The target is a deazaflavin-dependent nitroreductase family protein from Mycobacteriaceae.

Target sequence: MPDESPSAEYRWAPPDLDELKKSAVGDAPSSTAINDDTIQQFRANNGAIVQGLFAGMRGLLLHTVGAKSGAPRVTPLYRFDFEERWHVVGADGGSPKAPAWVHNLRAVTQACVEVGSNTGTGTTIHEVRVRELSEPERRRVWNALRQEIPHVDRFQANTKRVIPIFELSRA

Starting nanobody, numbered sequentially along the chain: QVQLQESGGGLVQAGGSLRLSCAASGSISSDASVGWYRQAPGKQRELVAVILFVIIIYADSVKGRFTISRDNAKNTVYLQMDSLRPEDTAVYYCNAQSAFDPDYNYWGQGTQVTVSS

Co-folded model of the target and the binder:
């Protein structure tokens, strides 16, 4: 389901690459353990993440499959709600390489996401159409995005790649 | 425990068609992918096609020729193989695996597909 209320003042700030590396379990950057914990919280708390690096993130769980392995993946992502559509942003803290889920989304026109349930418990799975925004559309949505998450401009400034935005629309 | 059983393999002339079926012994977890893999003699097993919810991925070598589909009421996944080529000759395996549980990873015994020129 789409967001039921207008966005209130939203104050969450996404971690940068250094914060991602420091919060990883052991020596690795963003690890499976951090994702698993975030996913467990999201599913247990009706889409809320209450502790850890991503506490307070308004998000979704993106379901993808590896393009060569066929292995299923679930990735917790920041969700930008704009003009009654969900958007996900491939910033990864400004990393010079696009995160794997970006490549996996480019391979499909449909995907599945989980968002908080209207019943106040758990999550609801939605089938969505996936569209990577064109450059003019990306700039327009980015202008709205920076009002909610000013840090995204620093992420874009720190990389040569154009950080993509994907629109996710319910069928 | 889920058991997977492939059927529908056989010998076919190049340019022909086969439909493979993968029957599961029970319901497959809703967040598990189900897919077809193949292994030719002396080669590593490779992905052919996979389905998770509405997400469908094909190996580049089979795009436009093969179609994966699923019938959840029958706990069965299909692979329609059209315009078959000799290089499609392999044992085809069905797989179901979960993103969260590495022990939820089930394989069938395989079905031979042989495409003669």
């Amino acid at each position: 389901m789409p967001d039921e209320s207008p966005s209130a003042e939203y104050r969450w700030a996404p971690p940068d690459l250094d914060e991602l590396k420091k919060s990883a379990v052991g020596d690795a950057p963003s690890s499976t353990a951090i994702n698993d914990d975030t996913i467990q919280q999201f599913r247990a708390n009706n889409g809320a993440i209450v502790q850890g690096l991503f506490a307070g993130m308004r998000g979704l769980l993106l379901h993808t499959v590896g393009a060569k392995s066929g292995a299923p993946r679930v990735t917790p992502l920041y969700r930008f709600d704009f003009e009654e559509r969900w958007h996900v942003v491939g910033a990864d803290g400004g990393s010079p390489k696009a995160p794997a889920w970006v490549h996996n989304l480019r391979a499909v026109t449909q995907a599945c996401v989980e968002v908080g349930s209207n019943t106040g418990t758990g999550t609801t799975i939605h089938e969505v159409r996936v569209r990577e925004l064109s450059e003019p559309e990306r700039r327009r949505v980015w202008n709205a995005l920076r009002q909610e998450i000013p840090h995204v401009d620093r992420f874009q400034a720190n990389t040569k790649r154009v950080i993509p935005i994907f629109e996710l629309s319910r069928a | 425990q889920v058991q997977l059983q492939e059927s529908g393999g056989g010998l076919v002339q190049a340019g022909g068609s086969l439909r493979l079926s993968c029957a599961a012994s029970g319901s497959i977890s809703s967040d598990a992918s189900v897919g077809w893999y193949r292994q030719a003699p002396g080669k590593q097993r490779e992905l052919v096609a996979v389905i998770l919810f509405v997400i469908i991925i094909y190996a580049d070598s089979v795009k436009g020729r093969f179609t994966i589909s699923r019938d959840n009421a029958k706990n069965t996944v299909y692979l329609q193989m059209d315009s078959l080529r000799p290089e499609d000759t392999a044992v085809y395996y069905c797989n179901a695996q979960s993103a969260f549980d590495p022990d939820y990873n089930y394989w069938g015994q395989g079905t031979q597909v042989t495409v003669s020129s």

Every structure here is a computed model, and every verdict on whether an edit helps, harms or preserves binding is a prediction rather than a measurement.

## Isoleucine at 54

We begin with V54I, in the binder's CDR2, and it is predicted to be tolerated. Val54 rests against the target's Gln110, Ala111 and Glu127, all on strands. Isoleucine keeps the same branching near the backbone and still meets Gln110 and Glu127, though no longer Ala111. The extra carbon seems to buy nothing, so the starting design remains the running best.

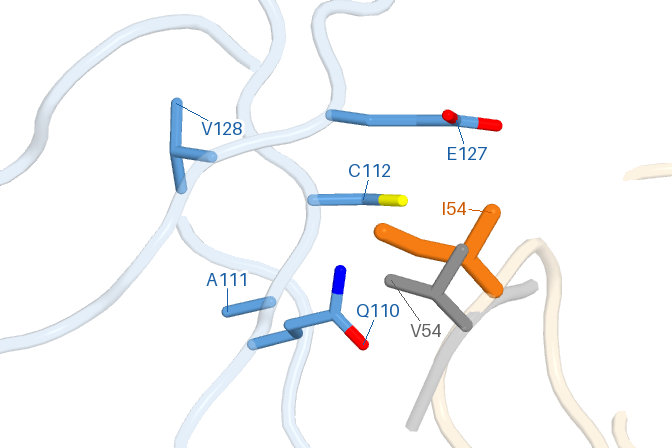
V54I near target Gln110, Ala111 and Glu127, with the old side chain gray, the new one orange and target residues blue. Each close-up shows one of several predicted models, with close polar atoms joined by dashes; the text counts only contacts that most of the models share.

## Glycine at 50, proline at 99

The mutant V50G/A99P is predicted to be severely damaging. In the running best, CDR2's Val50 covers target Val65 and Gly70, while CDR3's Ala99 lies against target Pro72 and Arg73. The mutant yields no reliable bound arrangement. Glycine strips away a hydrophobic side chain and proline constrains the backbone, so either could be responsible. We keep neither.

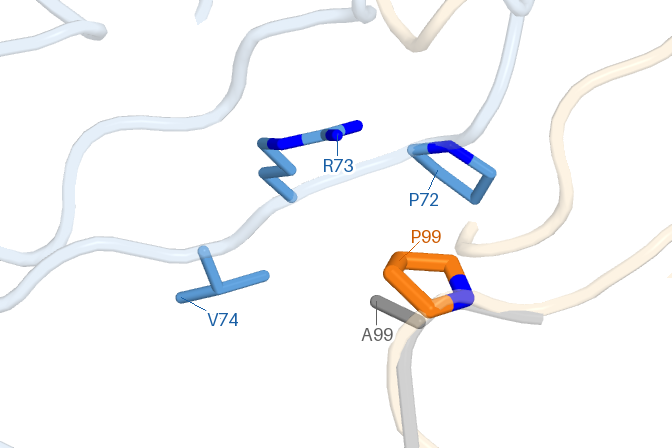
A99P laid onto the earlier design's pose, beside target Pro72, Arg73 and Val74.

## Aspartate at 100

For F100D, in CDR3, the prediction is an advantage. Phe100 leans on the target's Arg43 and Val74. Aspartate gives up that packing and forms a salt bridge with Arg43, which projects from a helix. A complementary charge appears to suit this spot better than an aromatic ring. This mutant becomes the running best.

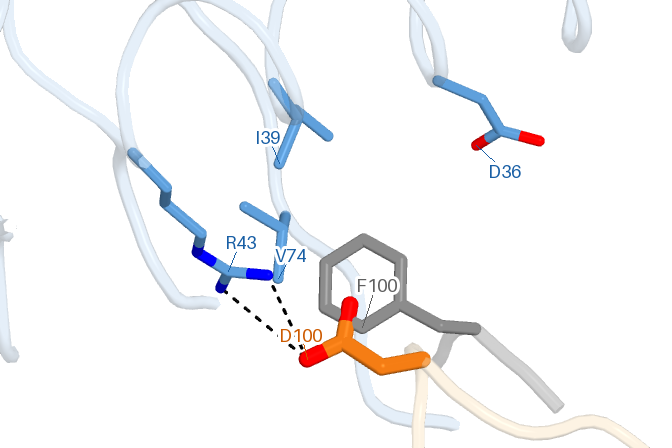
F100D with target Asp36, Ile39, Arg43 and Val74.

## Arginines at 53 and 97

Next comes F53R/Q97R, which is predicted to be advantageous. In CDR2, Phe53 touches target His63, Cys112 and Ile125, and arginine retains the latter two, presumably through its long carbon stem. In CDR3, Arg97 lies along target Ala71 and Pro72, just as glutamine does. Meanwhile, the binder's Ile55 picks up contacts with target Thr64 and Val65. That added packing may help, but we cannot assign the gain to either edit. Both are carried forward.

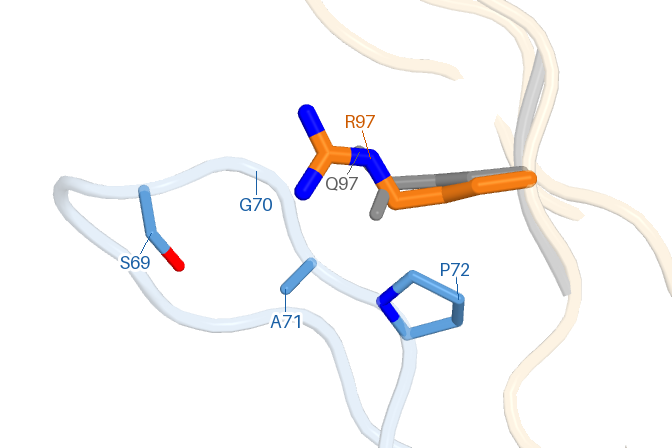
Q97R alongside target Ser69, Gly70, Ala71 and Pro72.

## Leucine at 54

V54L is predicted to be damaging. Leucine keeps valine's contacts with target Gln110 and Glu127 and loses Ala111. But notice that isoleucine does the same at no apparent cost, so the contacts don't explain the difference. Perhaps it matters that leucine branches farther from the backbone. Val54 stays.

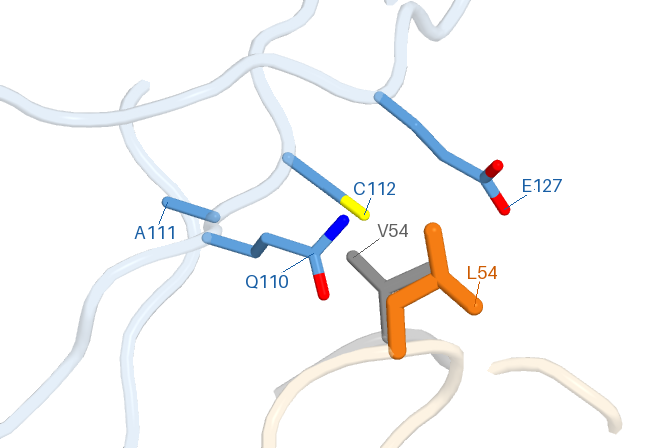
V54L beside target Gln110, Ala111, Cys112 and Glu127.

## Phenylalanine at 98

With S98F, in CDR3, we get an edit that is predicted to be tolerated. Serine only grazes target Pro72, and the much larger phenylalanine does no more. Elsewhere, the binder's Val50 loses touch with target Gly70. Position 98 seems to offer a side chain little to grip, and the running best is unchanged.

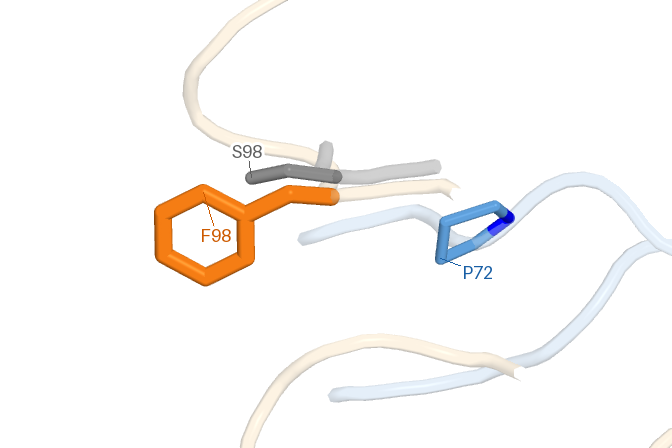
S98F near target Pro72.

## Leucine at 33

The computed verdict on S33L, in CDR1, is heavy damage. Ser33 sits against target Pro72, and with leucine in its place the model finds no convincing way to dock the binder. A plausible reading is that there is room here only for something small, although we have no trustworthy structure to confirm it. Serine remains.

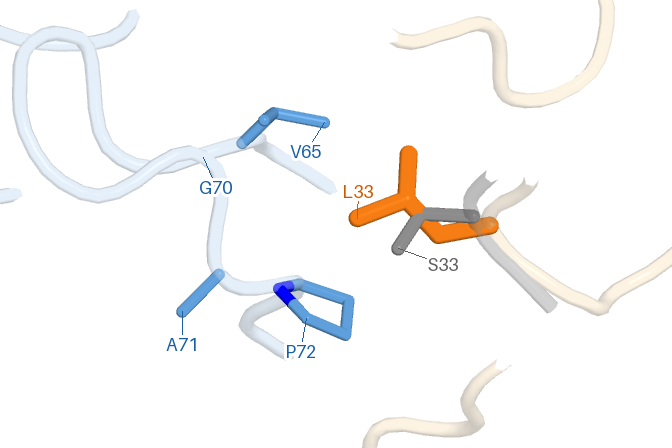
S33L with target Val65, Gly70, Ala71 and Pro72.

## Asparagine at 100

D100N is predicted to leave binding about where it is. Asparagine has nearly the shape of aspartate without the charge, and the salt bridge to target Arg43 becomes a hydrogen bond. That refines our picture: a short polar partner for this arginine may be enough, charged or not. With nothing gained, we keep Asp100.

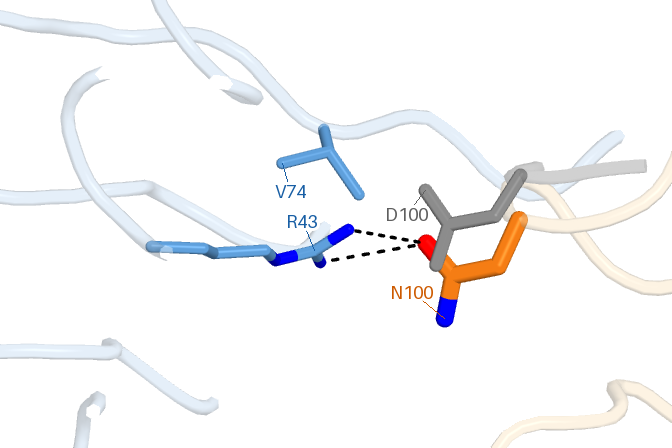
D100N next to target Arg43 and Val74.

## Threonine at 54, valine at 99

Together, V54T/A99V are predicted to be damaging. Thr54 makes a hydrogen bond to target Gln110 and still touches Glu127, but leaves Ala111. Val99 adds target Val74 to alanine's contacts with Pro72 and Arg73. However, the binder's Ile55 comes away from target His63 and Val65. The new contacts may not make up for that lost packing, though we can't say which edit is responsible. Both are dropped.

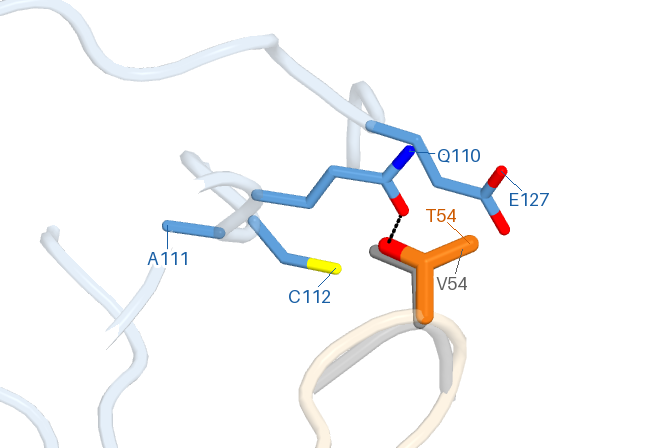
V54T beside target Gln110, Ala111, Cys112 and Glu127.

## Phenylalanine at 52, tryptophan at 99

For L52F/A99W, the models predict severe damage. In CDR2, Leu52 touches target Val65, and phenylalanine reaches Pro72 as well. Trp99 extends beyond Pro72 and Arg73 to target Ile39, Arg43 and Val74, and the binder's Arg53 gains a hydrogen bond to target His63.

Yet the binder's Asp100 loses its salt bridge to Arg43, and its Ile57 parts from target Ala67. Tryptophan may crowd the arginine, or phenylalanine may shift the fit. Neither edit is kept.

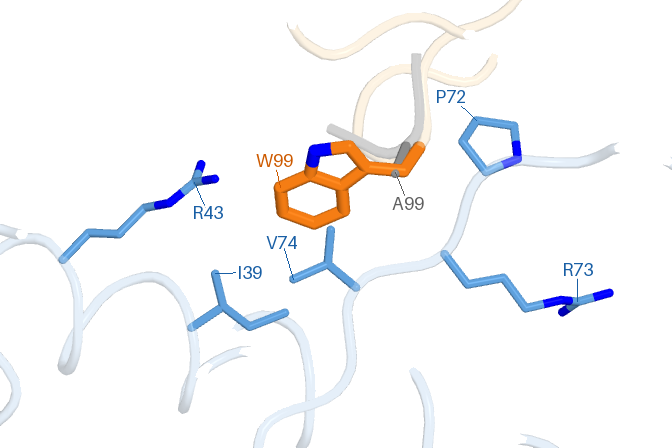
A99W among target Ile39, Arg43, Pro72, Arg73 and Val74.

## Isoleucine at 50, valine at 97

The pair V50I/R97V is predicted to be highly damaging. Ile50 preserves valine's contacts with target Val65 and Gly70, while Val97 retains Pro72 but lets go of Ala71. Elsewhere, the binder's framework Leu47 loses target Lys68, and its Ala99 loses target Arg73. This suggests a looser hold along that whole stretch, with either edit a possible cause. The running best stands.

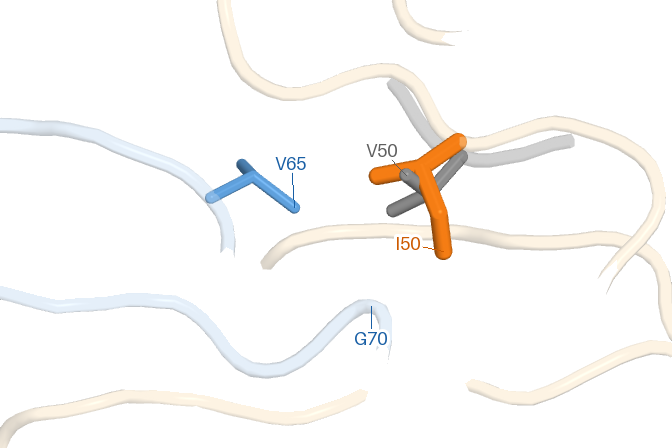
V50I against target Val65 and Gly70.

## Leucine at 99, glutamine at 100

A99L/D100Q comes out as damaging in the prediction. Leu99 keeps alanine's contacts and adds target Val74. Gln100, though, only brushes target Arg43, and the salt bridge is gone. Recall that asparagine holds a hydrogen bond here. Glutamine is one carbon longer and may place its amide poorly, although leucine could share the blame. We retain neither edit.

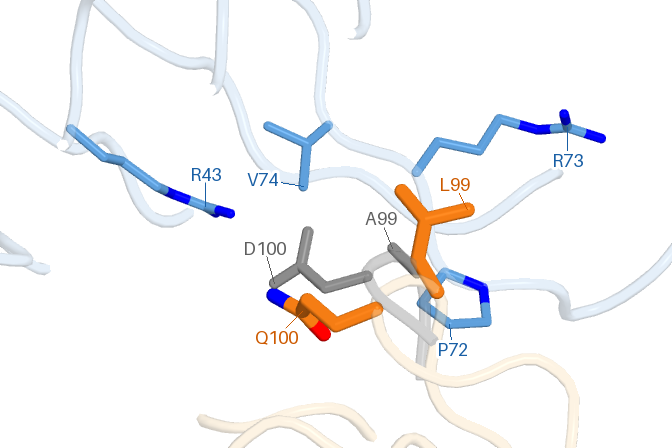
A99L/D100Q with target Arg43, Pro72, Arg73 and Val74.

## Alanine at 57, tyrosine at 99

Now take I57A/A99Y, a mutant predicted to be advantageous. In CDR2, Ile57 packs against target Val65, Ala67 and Val108, whereas alanine merely skims the two valines. Tyr99 keeps Pro72 and Arg73, adds Val74 and Ile39, and hydrogen-bonds to the target's Asp36. The binder's Asp100 keeps its salt bridge.

Tyrosine thus spans a target strand and a helix, offering a ring for packing and a hydroxyl for the acid. That is an attractive explanation, but neither edit is tested alone. Both enter the new running best.

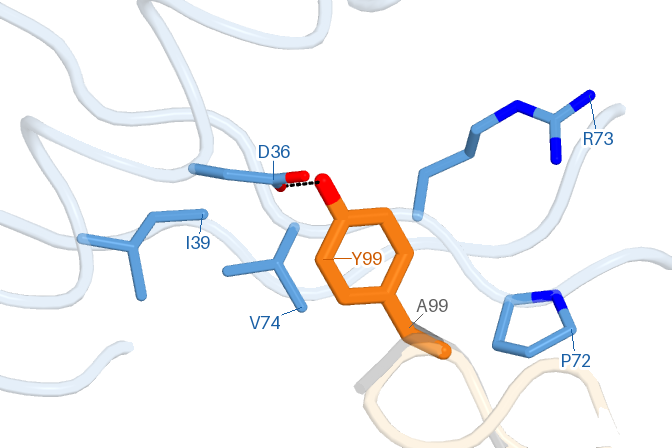
A99Y among target Asp36, Ile39, Pro72, Arg73 and Val74.

## Glutamine at 50, valine at 97

Severe damage is the prediction for V50Q/R97V. Gln50 still meets target Val65 but loses Gly70, and Val97 again holds Pro72 without Ala71. The binder's Ser33 gains a hydrogen bond to the backbone of target Gly70, apparently too little to compensate. A polar amide may suit the surface of Val65 poorly, but both mutants containing R97V fare badly, so that edit is also a suspect. We discard the pair.

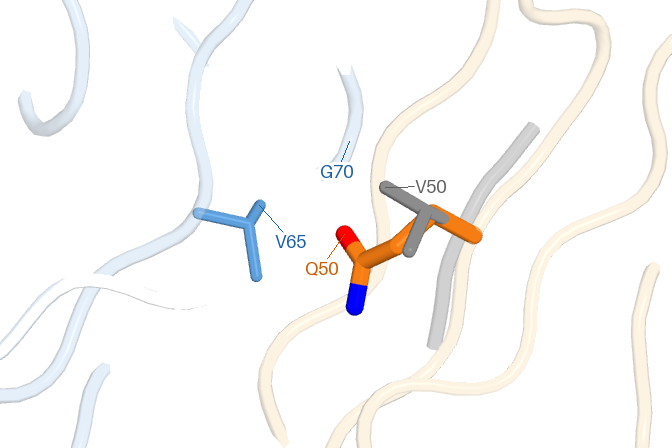
V50Q beside target Val65 and Gly70.

## Phenylalanine at 52

On its own, L52F is predicted to be severely damaging. Leu52 by now touches both target Val65 and Pro72, so the ring finds no new partner, and the binder's neighbouring Arg53 loses target Ile125. The likely problem is shape, with a broad, rigid ring displacing CDR2. It also means we cannot assume tryptophan caused the predicted loss in L52F/A99W. Leu52 stays.

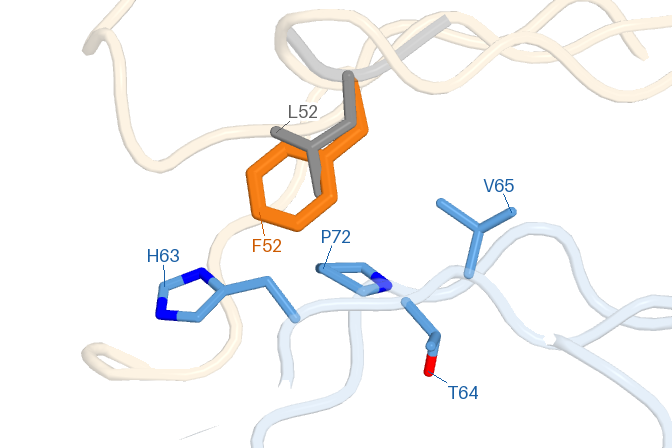
L52F with target His63, Thr64, Val65 and Pro72.

## Glycine at 97

R97G is predicted to be tolerated. Arginine lies along target Ala71 and Pro72, while glycine makes only glancing contact with Pro72. So the arginine side chain seems dispensable here, and losing Ala71 is unlikely to explain the R97V mutants by itself. Their trouble may lie in valine's branched shape or in the edits at 50. The running best keeps Arg97.

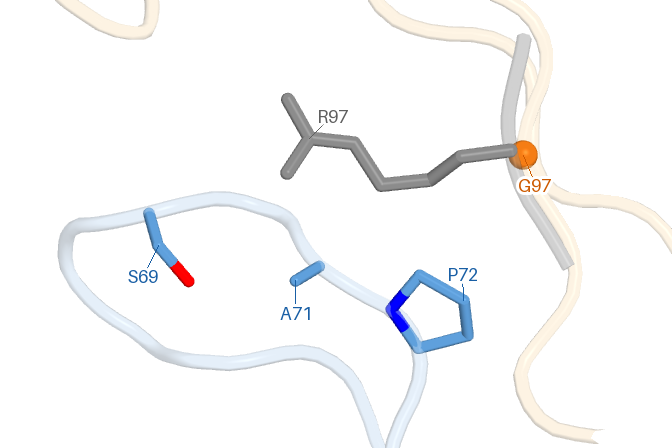
R97G near target Ser69, Ala71 and Pro72.

## The design and its target

The best design overall carries F53R/I57A/Q97R/A99Y/F100D. It is predicted to bind far better than the starting nanobody, and its interface is modelled with confidence.

Final sequence: QVQLQESGGGLVQAGGSLRLSCAASGSISSDASVGWYRQAPGKQRELVAVILRVIIAYADSVKGRFTISRDNAKNTVYLQMDSLRPEDTAVYYCNARSYDDPDYNYWGQGTQVTVSS

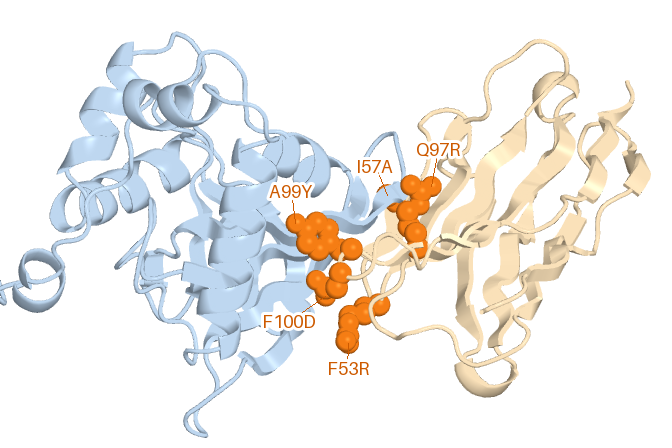
The whole final complex, with the target pale blue, the binder pale orange and side chains that differ from the start as orange spheres.

So what does this target want? Around its Val65 and Pro72, the predictions favor modest hydrophobic side chains: the binder's Val50, Leu52 and Ile55. Beside them, framework Leu47 covers target Lys68 to Gly70, and framework Tyr37 hydrogen-bonds to the backbone of target Ser69. Neither these framework residues nor Ile55 is varied, so their importance is inferred from contacts. At binder position 54, facing target Gln110 and Glu127, valine or isoleucine is favored.

Toward the target's helix, the predictions favor aspartate or asparagine at 100 to engage Arg43. They also favor tyrosine at 99, reaching Asp36 and Ile39, in combination with alanine at 57. Arg53, against target Cys112 and Ile125, is likewise supported only as part of a pair. Position 97 accepts glycine as well as arginine, and 98 accepts phenylalanine as well as serine.

The models argue against leucine at 33 or 54 and phenylalanine at 52. Replacing Val50, placing valine at 97 and placing glutamine at 100 also call for caution, though each is seen only alongside another edit. Throughout, added bulk earns no predicted benefit when it disturbs the packing or polar contacts already in place.